The target is a DUF5839 family protein from Bacillus.

Target sequence: MTNEKNTITAFHCWRRNGELKVKPRPFKWHIPKRLRGQIQQGDIVLVESQDKKKPVLVIDVSREELEETGRYYKRVIKMLDQVDKRDEQPATSVRV

Starting nanobody, numbered sequentially along the chain: EVQLVESGGGLVQPGGSLRLSCAASGFTFDLRWMSWVRQAPGKGLEWVADIFGDGDFKYYVDSVKGRFTISRDNAKKSLYLQMNSLRAEDTAVYYCARARIGGGLRTEYDHRGQGTLVTVSS

Backbone model:
């Protein structure tokens, strides 16, 4: 069958004092069809959480056979910050 | 390749307003978290504001909340900072910066422009 990844595992995140903070408890969200193949580890995405929309830091992207598990996940809405794959030269990075 | 060019700085009296602009090129602007940071004379870099997505989340350092507004126009690949009710303490070189997450979830600014000087003085 298709190997299309349909699920993210992610941490809730927010900004505080100029730094990214996370709640290091993983949760899962469903990737809608229009976003498949566009999300990778390290991205920040907007998700449905209860009755609000929240940012999460993606730690893994995977395939789940949701009909077999019976699990239901709320969905990813859109990209907020995409990791630049071409930017793999960490020696030139400057910290604040 | 990646270029960020700030403009709009100048001399202004306390209580005045300025609008900073940043022209971005060489990357997919609308998919990146963008920031303003500043450096006051004799001080280190200070984070000022962040903007994610189409403006879905905006974050500000406490000292500028209610006075500064970050915004972006993704079609024009431009970032803005509207600064109202300026104070002498806002005097600094302001930089448009592209943010990323480094090791230990530390924020890194992997590119920034040359900066634009804002002087708030009587």
């Amino acid at each position: 069958m298709t190997n299309e990844k349909n699920t993210i595992t992610a941490f809730h995140c927010w900004r505080r004092n100029g730094e990214l903070k996370v709640k290091p408890r993983p949760f899962k969200w469903h990737i809608p069809k229009r976003l498949r193949g566009q999300i990778q580890q390290g991205d920040i995405v907007l998700v449905e959480s209860q009755d609000k929309k929240k940012p999460v830091l993606v730690i893994d992207v995977s395939r789940e056979e949701l009909e077999e598990t019976g699990r239901y996940y709320k969905r990813v809405i859109k990209m907020l910050d995409q990791v630049d794959k071409r930017d793999e030269q960490p020696a030139t990075s400057v910290r604040v | 390749e990646v270029q960020l060019v700030e403009s709009g700085g100048g001399l202004v009296q306390p209580g005045g307003s300025l609008r900073l602009s940043c022209a971005a090129s060489g990357f997919t602007f609308d998919l990146r978290w963008m920031s303003w940071v500043r450096q006051a004379p004799g001080k280190g870099l200070e984070w000022v504001a962040d903007i994610f997505g189409d403006g879905d989340f905006k974050y500000y350092v406490d000292s500028v909340k209610g006075r500064f507004t970050i915004s972006r126009d993704n079609a024009k690949k431009s970032l803005y900072l509207q600064m109202n009710s300026l104070r002498a303490e806002d005097t600094a070189v302001y930089y448009c910066a592209r943010a990323r997450i480094g090791g230990g979830l530390r924020t890194e600014y992997d590119h920034r422009g040359q900066g634009t000087l804002v002087t708030v003085s009587s």

All structures and binding outcomes described here are computed, not measured.

## Design 1: position 59

Changing the binder's tyrosine 59 to glutamate, in CDR2, makes predicted binding much weaker. Tyr59 rests against the target's Arg15. Glutamate might seem a natural partner for arginine, but the variant has no reliable pose, which suggests that the ring's broad surface matters more than an opposite charge. The starting nanobody remains the current lead.

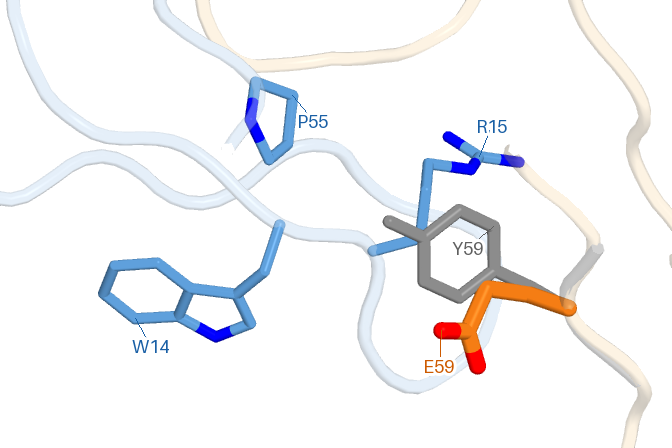
Tyrosine 59 to glutamate, overlaid on the earlier pose, with the old side chain gray, the new one orange and target Trp14, Arg15 and Pro55 blue. The close-ups each come from a single predicted structure, whose polar contacts are dashed; only those that persist from model to model count as bonds in the text.

## Design 2: position 54

Editing aspartate 54 to glutamate, also in CDR2, is predicted to weaken binding greatly. Asp54 forms a salt bridge with target Lys78, whereas the variant cannot be placed with confidence. The charge is unchanged, so the extra methylene group may be more than this site can accommodate.

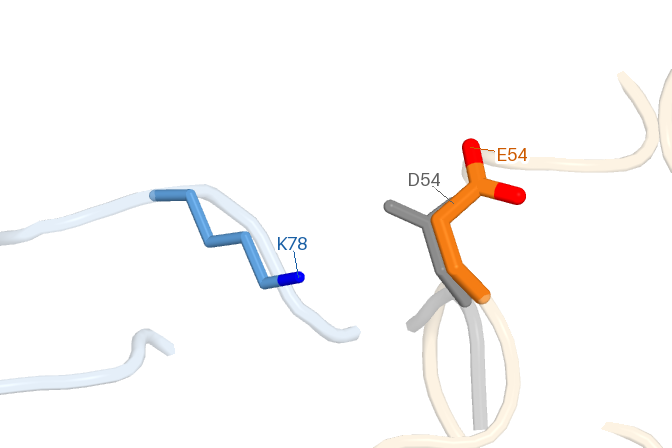
Aspartate 54 to glutamate, overlaid on the earlier pose beside target Lys78.

## Design 3: position 56

With aspartate 56 to glutamate in CDR2, predicted binding is about the same. Both acids pair with target Lys78, although glutamate gives up the packing against target Leu80. This position seems more forgiving of length than position 54, but the edit is not kept.

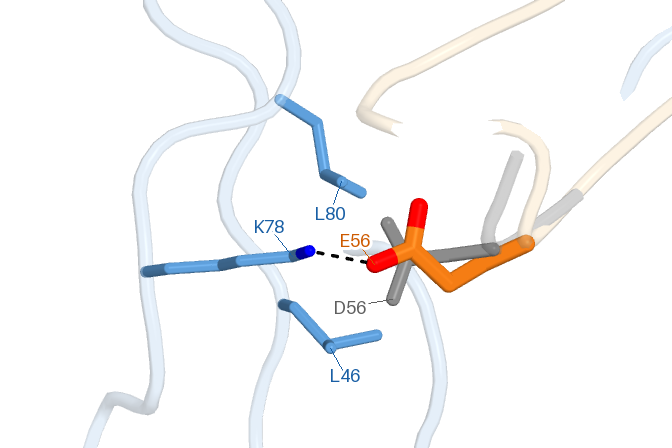
Aspartate 56 to glutamate, with target Leu46, Lys78 and Leu80.

## Design 4: position 103

Changing glycine 103 to proline in CDR3 is predicted to strengthen binding, and this design becomes the current lead. Neither residue makes a lasting contact with the target, so contacts do not explain the gain. Proline restricts the backbone far more than glycine does and may steady a useful loop shape.

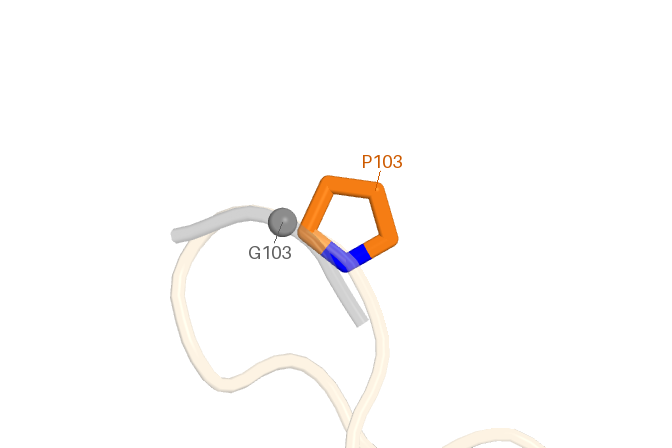
Glycine 103 to proline, with no target residue near enough to draw.

## Design 5: position 100

The design with arginine 100 to glycine in CDR3 comes out behind in the prediction and is dropped. Neither residue holds a steady target contact, and binder Phe52 even gains packing against target Ile44. The cause may lie within the loop, which loses a positive charge and probably becomes more flexible.

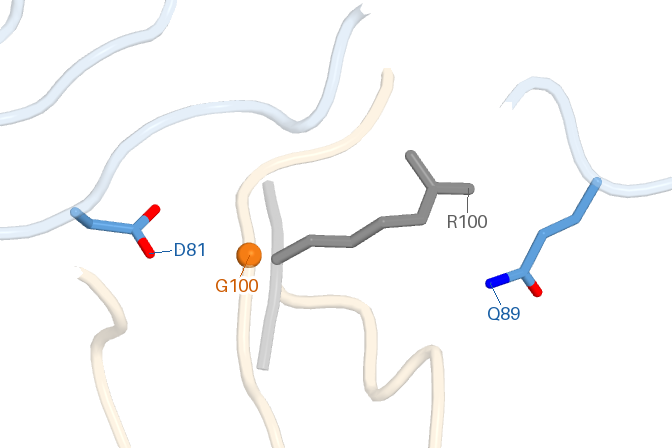
Arginine 100 to glycine, with target Asp81 and Gln89.

## Design 6: position 52

Editing phenylalanine 52 to tyrosine in CDR2 leaves predicted binding essentially unchanged. The ring stays against target Arg15 and trades target Leu80 for Ile44. Elsewhere, binder Thr107 gains a hydrogen bond to target Glu19, while binder Ile101 loses its contact with Ile44. These shifts appear to cancel, and the current lead keeps phenylalanine.

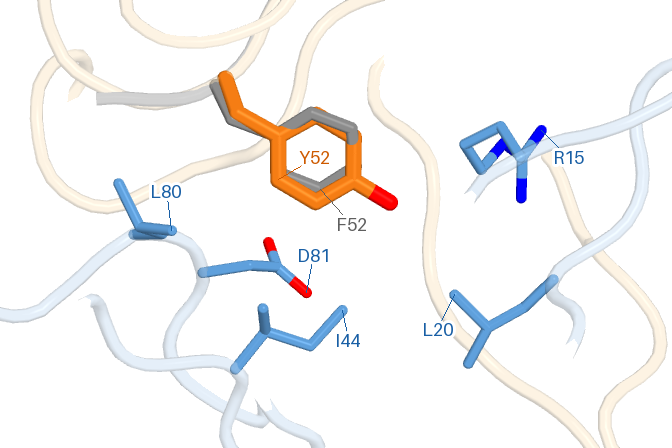
Phenylalanine 52 to tyrosine, with target Arg15, Leu20, Ile44, Leu80 and Asp81.

## Design 7: positions 101 and 107

Two CDR3 edits, isoleucine 101 to phenylalanine and threonine 107 to aspartate, give a far poorer predicted binder. In the current lead, Ile101 nestles against target Leu20 and Ile44, while Thr107 hydrogen-bonds with target Arg15, Gly18 and Glu19. No dependable pose emerges for the variant. The ring may crowd the hydrophobic patch, or the acid may upset the hydrogen bonds. Neither edit is kept.

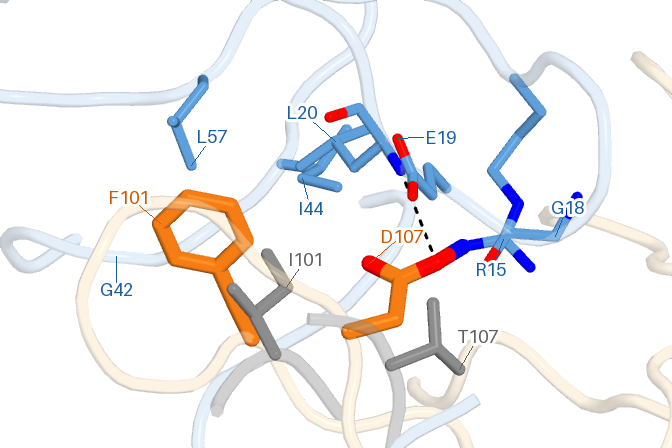
Isoleucine 101 to phenylalanine and threonine 107 to aspartate, with target residues including Arg15, Glu19, Leu20 and Ile44.

## Design 8: positions 57 and 101

Combining phenylalanine 57 to tryptophan in CDR2 with isoleucine 101 to tyrosine makes predicted binding much weaker. Phe57 lies against target Leu46, Lys54, Pro55 and Leu80, and Ile101 covers target Leu20 and Ile44. The variant has no convincing placement and is discarded. Both replacements are larger, so crowding is plausible at either site.

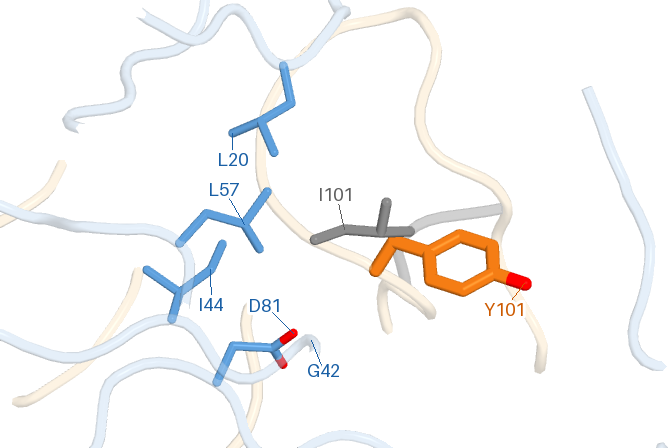
Isoleucine 101 to tyrosine, overlaid on the earlier pose near target Leu20, Gly42, Ile44, Leu57 and Asp81.

## Design 9: position 109

Changing tyrosine 109 to arginine in CDR3 is predicted to weaken binding sharply, so the current lead stands. Tyr109 sits against target Val96, and the variant's pose is uncertain. A charged side chain is probably a poor substitute for a ring on this nonpolar surface, especially with target Arg15 and Arg95 nearby.

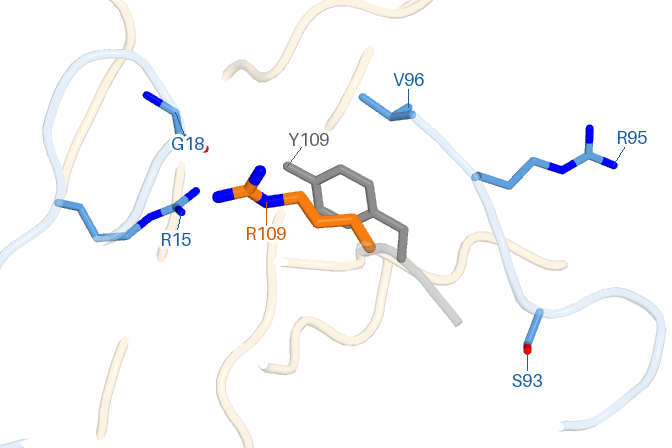
Tyrosine 109 to arginine, overlaid on the earlier pose near target residues including Arg15, Arg95 and Val96.

## Design 10: position 100

With arginine 100 to lysine, predicted binding is stronger, and Lys100 joins Pro103 in the current lead. Neither side chain contacts the target consistently, leaving the gain unexplained by contacts. Since glycine fares worse here, the loop may favor a long, positive side chain, with lysine's smaller tip fitting better than arginine's.

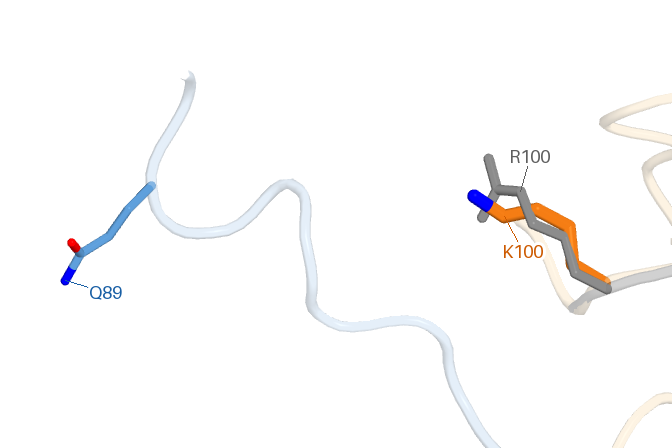
Arginine 100 to lysine, with target Gln89.

## Design 11: positions 56 and 107

Pairing aspartate 56 to glutamate with threonine 107 to valine yields a poorer predicted binder, which is set aside. Glu56 loses the contacts with target Lys78 and Leu80. Val107 touches target Arg15, Glu19 and Leu20 and makes a backbone hydrogen bond with Gly18, but loses threonine's hydrogen bond to Arg15. Added packing by binder Trp33 and Trp47 apparently fails to offset the losses.

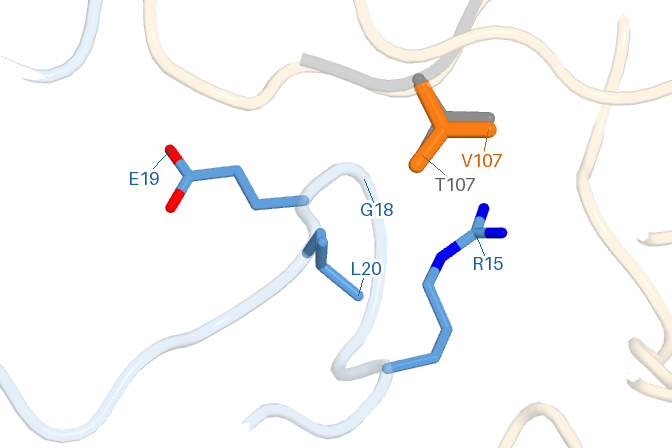
Threonine 107 to valine, with target Arg15, Gly18, Glu19 and Leu20.

## Design 12: positions 98 and 109

The design carrying arginine 98 to tyrosine and tyrosine 109 to phenylalanine, both in CDR3, comes out far behind in the prediction. In the current lead, Arg98 only grazes target Asp84 and Tyr109 only brushes target Arg15. Such light contacts do not explain why the variant lacks a reliable pose. Either the lost charge or the lost hydroxyl could matter, and both original residues stay.

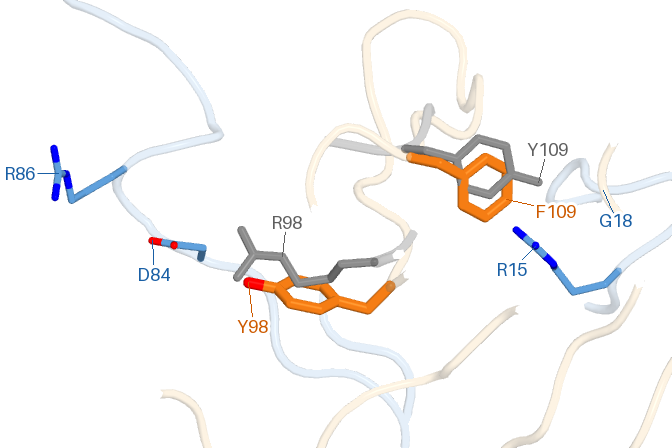
Arginine 98 to tyrosine and tyrosine 109 to phenylalanine, with target Arg15, Gly18, Asp84 and Arg86.

## Design 13: position 107

On its own, threonine 107 to valine makes predicted binding much weaker and is not kept. Valine still touches target Arg15, but the hydrogen bonds to Arg15 and the Gly18 backbone disappear, although binder Tyr109 gains one to Arg15. Valine resembles threonine in shape, so the missing hydroxyl is the likely cause. Design 11 suffers less, perhaps because it has a backbone bond to Gly18.

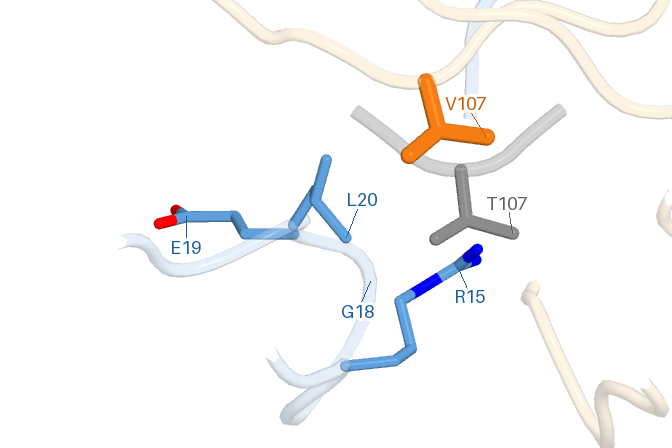
Threonine 107 to valine, beside target Arg15, Gly18, Glu19 and Leu20.

## Design 14: positions 54 and 109

Together, aspartate 54 to tryptophan and tyrosine 109 to aspartate are predicted to weaken binding severely. The first removes the salt bridge to target Lys78, and the second removes a ring at the edge of target Arg15. The variant cannot be positioned reliably and is dropped. Both positions are sensitive to single edits, so either could be responsible.

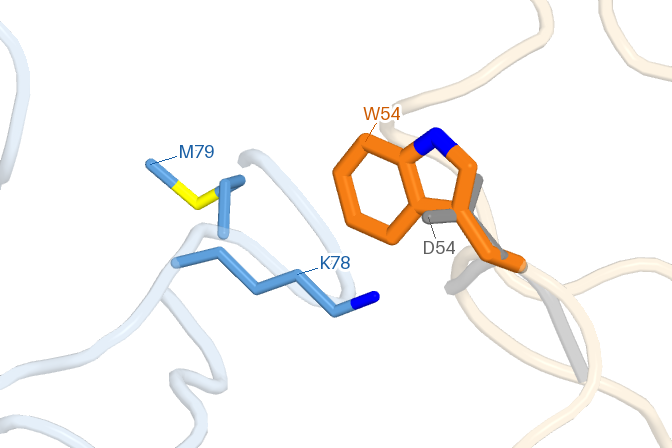
Aspartate 54 to tryptophan, overlaid on the earlier pose near target Lys78 and Met79.

## Design 15: positions 57 and 106

Changing phenylalanine 57 to valine along with arginine 106 to lysine in CDR3 gives a better predicted binder, and both edits enter the current lead. Val57 retains only the contact with target Pro55, while binder Asp56 shifts its packing from target Leu80 to Leu46 and Lys78. Arg106 has no steady partner, and Lys106 sits near the like charge of target Arg95, hardly an obvious benefit. The smaller valine may let Asp56 settle in, but neither edit is tested alone.

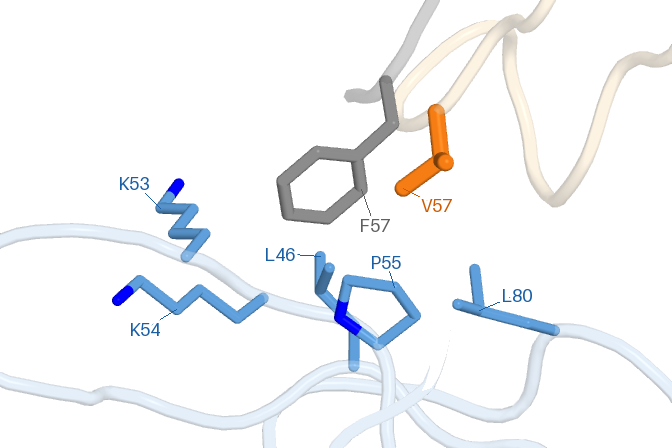
Phenylalanine 57 to valine, with target Leu46, Lys53, Lys54, Pro55 and Leu80.

## Design 16: positions 31 and 33

After the CDR1 edits leucine 31 to serine and tryptophan 33 to asparagine, predicted binding is weaker. Backbone hydrogen bonds to target Gln82 and Asp81 survive, and Ser31 adds a hydrogen bond to Gln82. However, Leu31's packing against target Met79 and Gln82 is gone, as is Trp33's against target Arg15. Small polar residues seem unable to replace that surface, and neither is adopted.

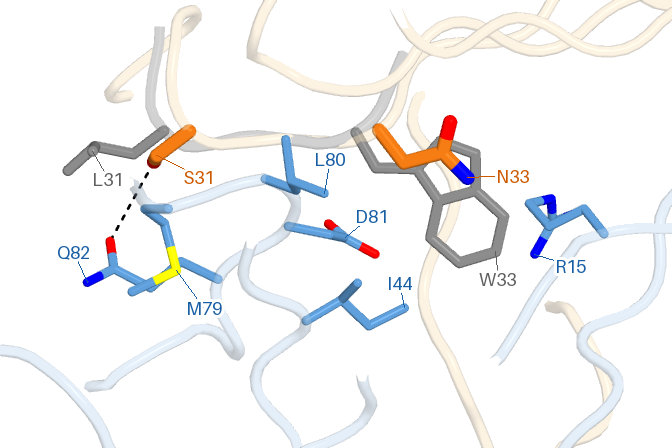
Leucine 31 to serine and tryptophan 33 to asparagine, with target residues including Arg15, Met79, Asp81 and Gln82.

## Design 17: positions 31 and 109

Leucine 31 to isoleucine plus tyrosine 109 to serine comes out behind the current lead in the prediction. Ile31 preserves the contacts with target Met79 and Gln82. Ser109 loses all those that tyrosine now makes: a hydrogen bond to target Arg15, a backbone bond with Val94 and packing against Val96. This points to position 109 without proving it, and both edits are dropped.

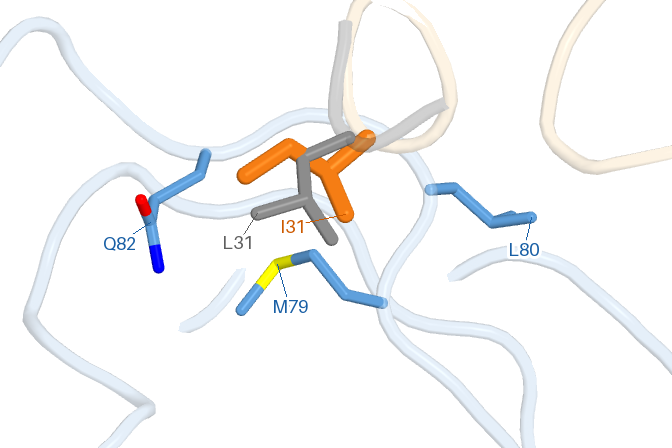
Leucine 31 to isoleucine, with target Met79, Leu80 and Gln82.

## Design 18: positions 28 and 108

Editing threonine 28 to arginine in CDR1 and glutamate 108 to isoleucine in CDR3 leaves predicted binding about level. Thr28 has no regular partner, Glu108 only skims target Ser93, Val94 and Arg95, and neither replacement makes a stable contact. Both positions appear peripheral, and the current lead is unchanged.

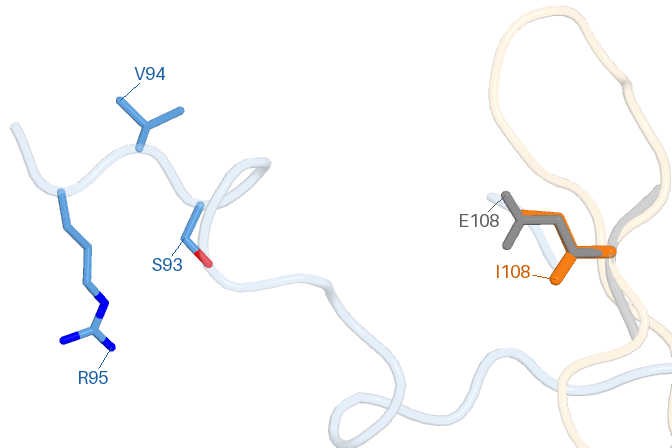
Glutamate 108 to isoleucine, with target Ser93, Val94 and Arg95.

## Design 19: positions 50 and 59

The CDR2 edits aspartate 50 to lysine and tyrosine 59 to glutamine produce a far poorer predicted binder, which is not retained. Asp50 forms a salt bridge with target Arg15, and Tyr59 leans on target Trp14 and Arg15. The variant has no trustworthy pose. Lysine may repel Arg15 and glutamine removes the ring beside it, though the two effects cannot be separated.

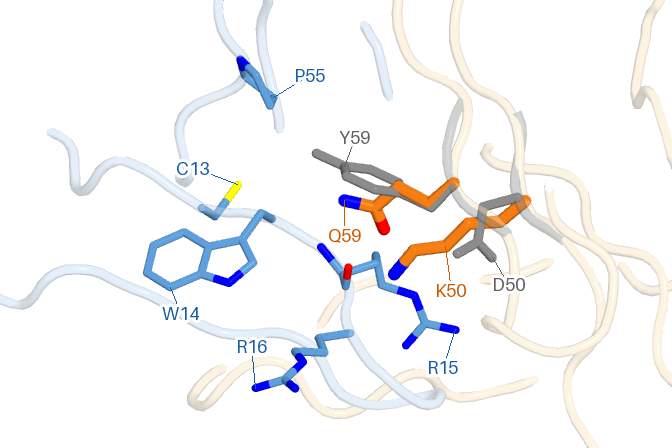
Aspartate 50 to lysine and tyrosine 59 to glutamine, overlaid on the earlier pose near target residues including Trp14, Arg15 and Arg16.

## What the predictions favor

Design 15 is the best overall, with much stronger predicted binding than the starting nanobody. It carries phenylalanine 57 to valine, arginine 100 to lysine, glycine 103 to proline and arginine 106 to lysine.

Final sequence: EVQLVESGGGLVQPGGSLRLSCAASGFTFDLRWMSWVRQAPGKGLEWVADIFGDGDVKYYVDSVKGRFTISRDNAKKSLYLQMNSLRAEDTAVYYCARAKIGPGLKTEYDHRGQGTLVTVSS

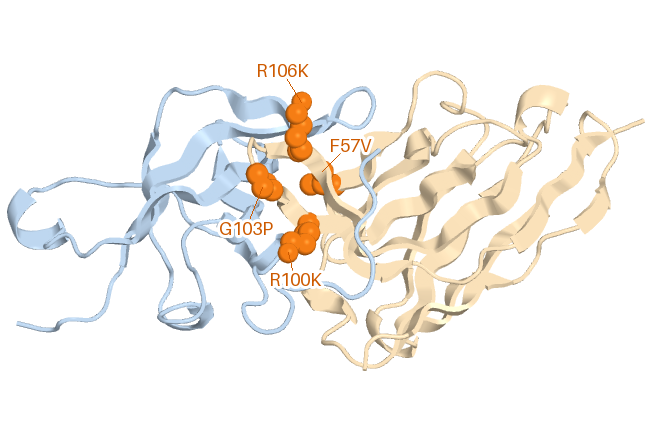
The final complex, with the target pale blue, the binder pale orange and the side chains that differ from the start as orange spheres.

The predictions favor a binder that surrounds target Arg15 with an acid at Asp50, a hydroxyl at Thr107 and aromatic rings at Trp33, Trp47, Tyr59 and Tyr109. Binder Asp54 and Asp56 pair with target Lys78, with the shorter acid strongly preferred at 54, while binder Arg32 and Arg98 meet target Asp81 and Asp87. Hydrophobic contacts complete the interface: binder Leu31 on target Met79, Ile101 on target Leu20 and Ile44, and Tyr109 on target Val96.

The predicted gains come from outside this core: proline at 103, lysine at 100, and valine at 57 together with lysine at 106. The predictions argue against replacing Tyr59 or Tyr109, removing the Thr107 hydroxyl, lengthening Asp54 or placing glycine at 100. On the less certain evidence of paired edits, they also disfavor aromatic residues at 101, small polar residues at 31 and 33, and a positive charge at 50.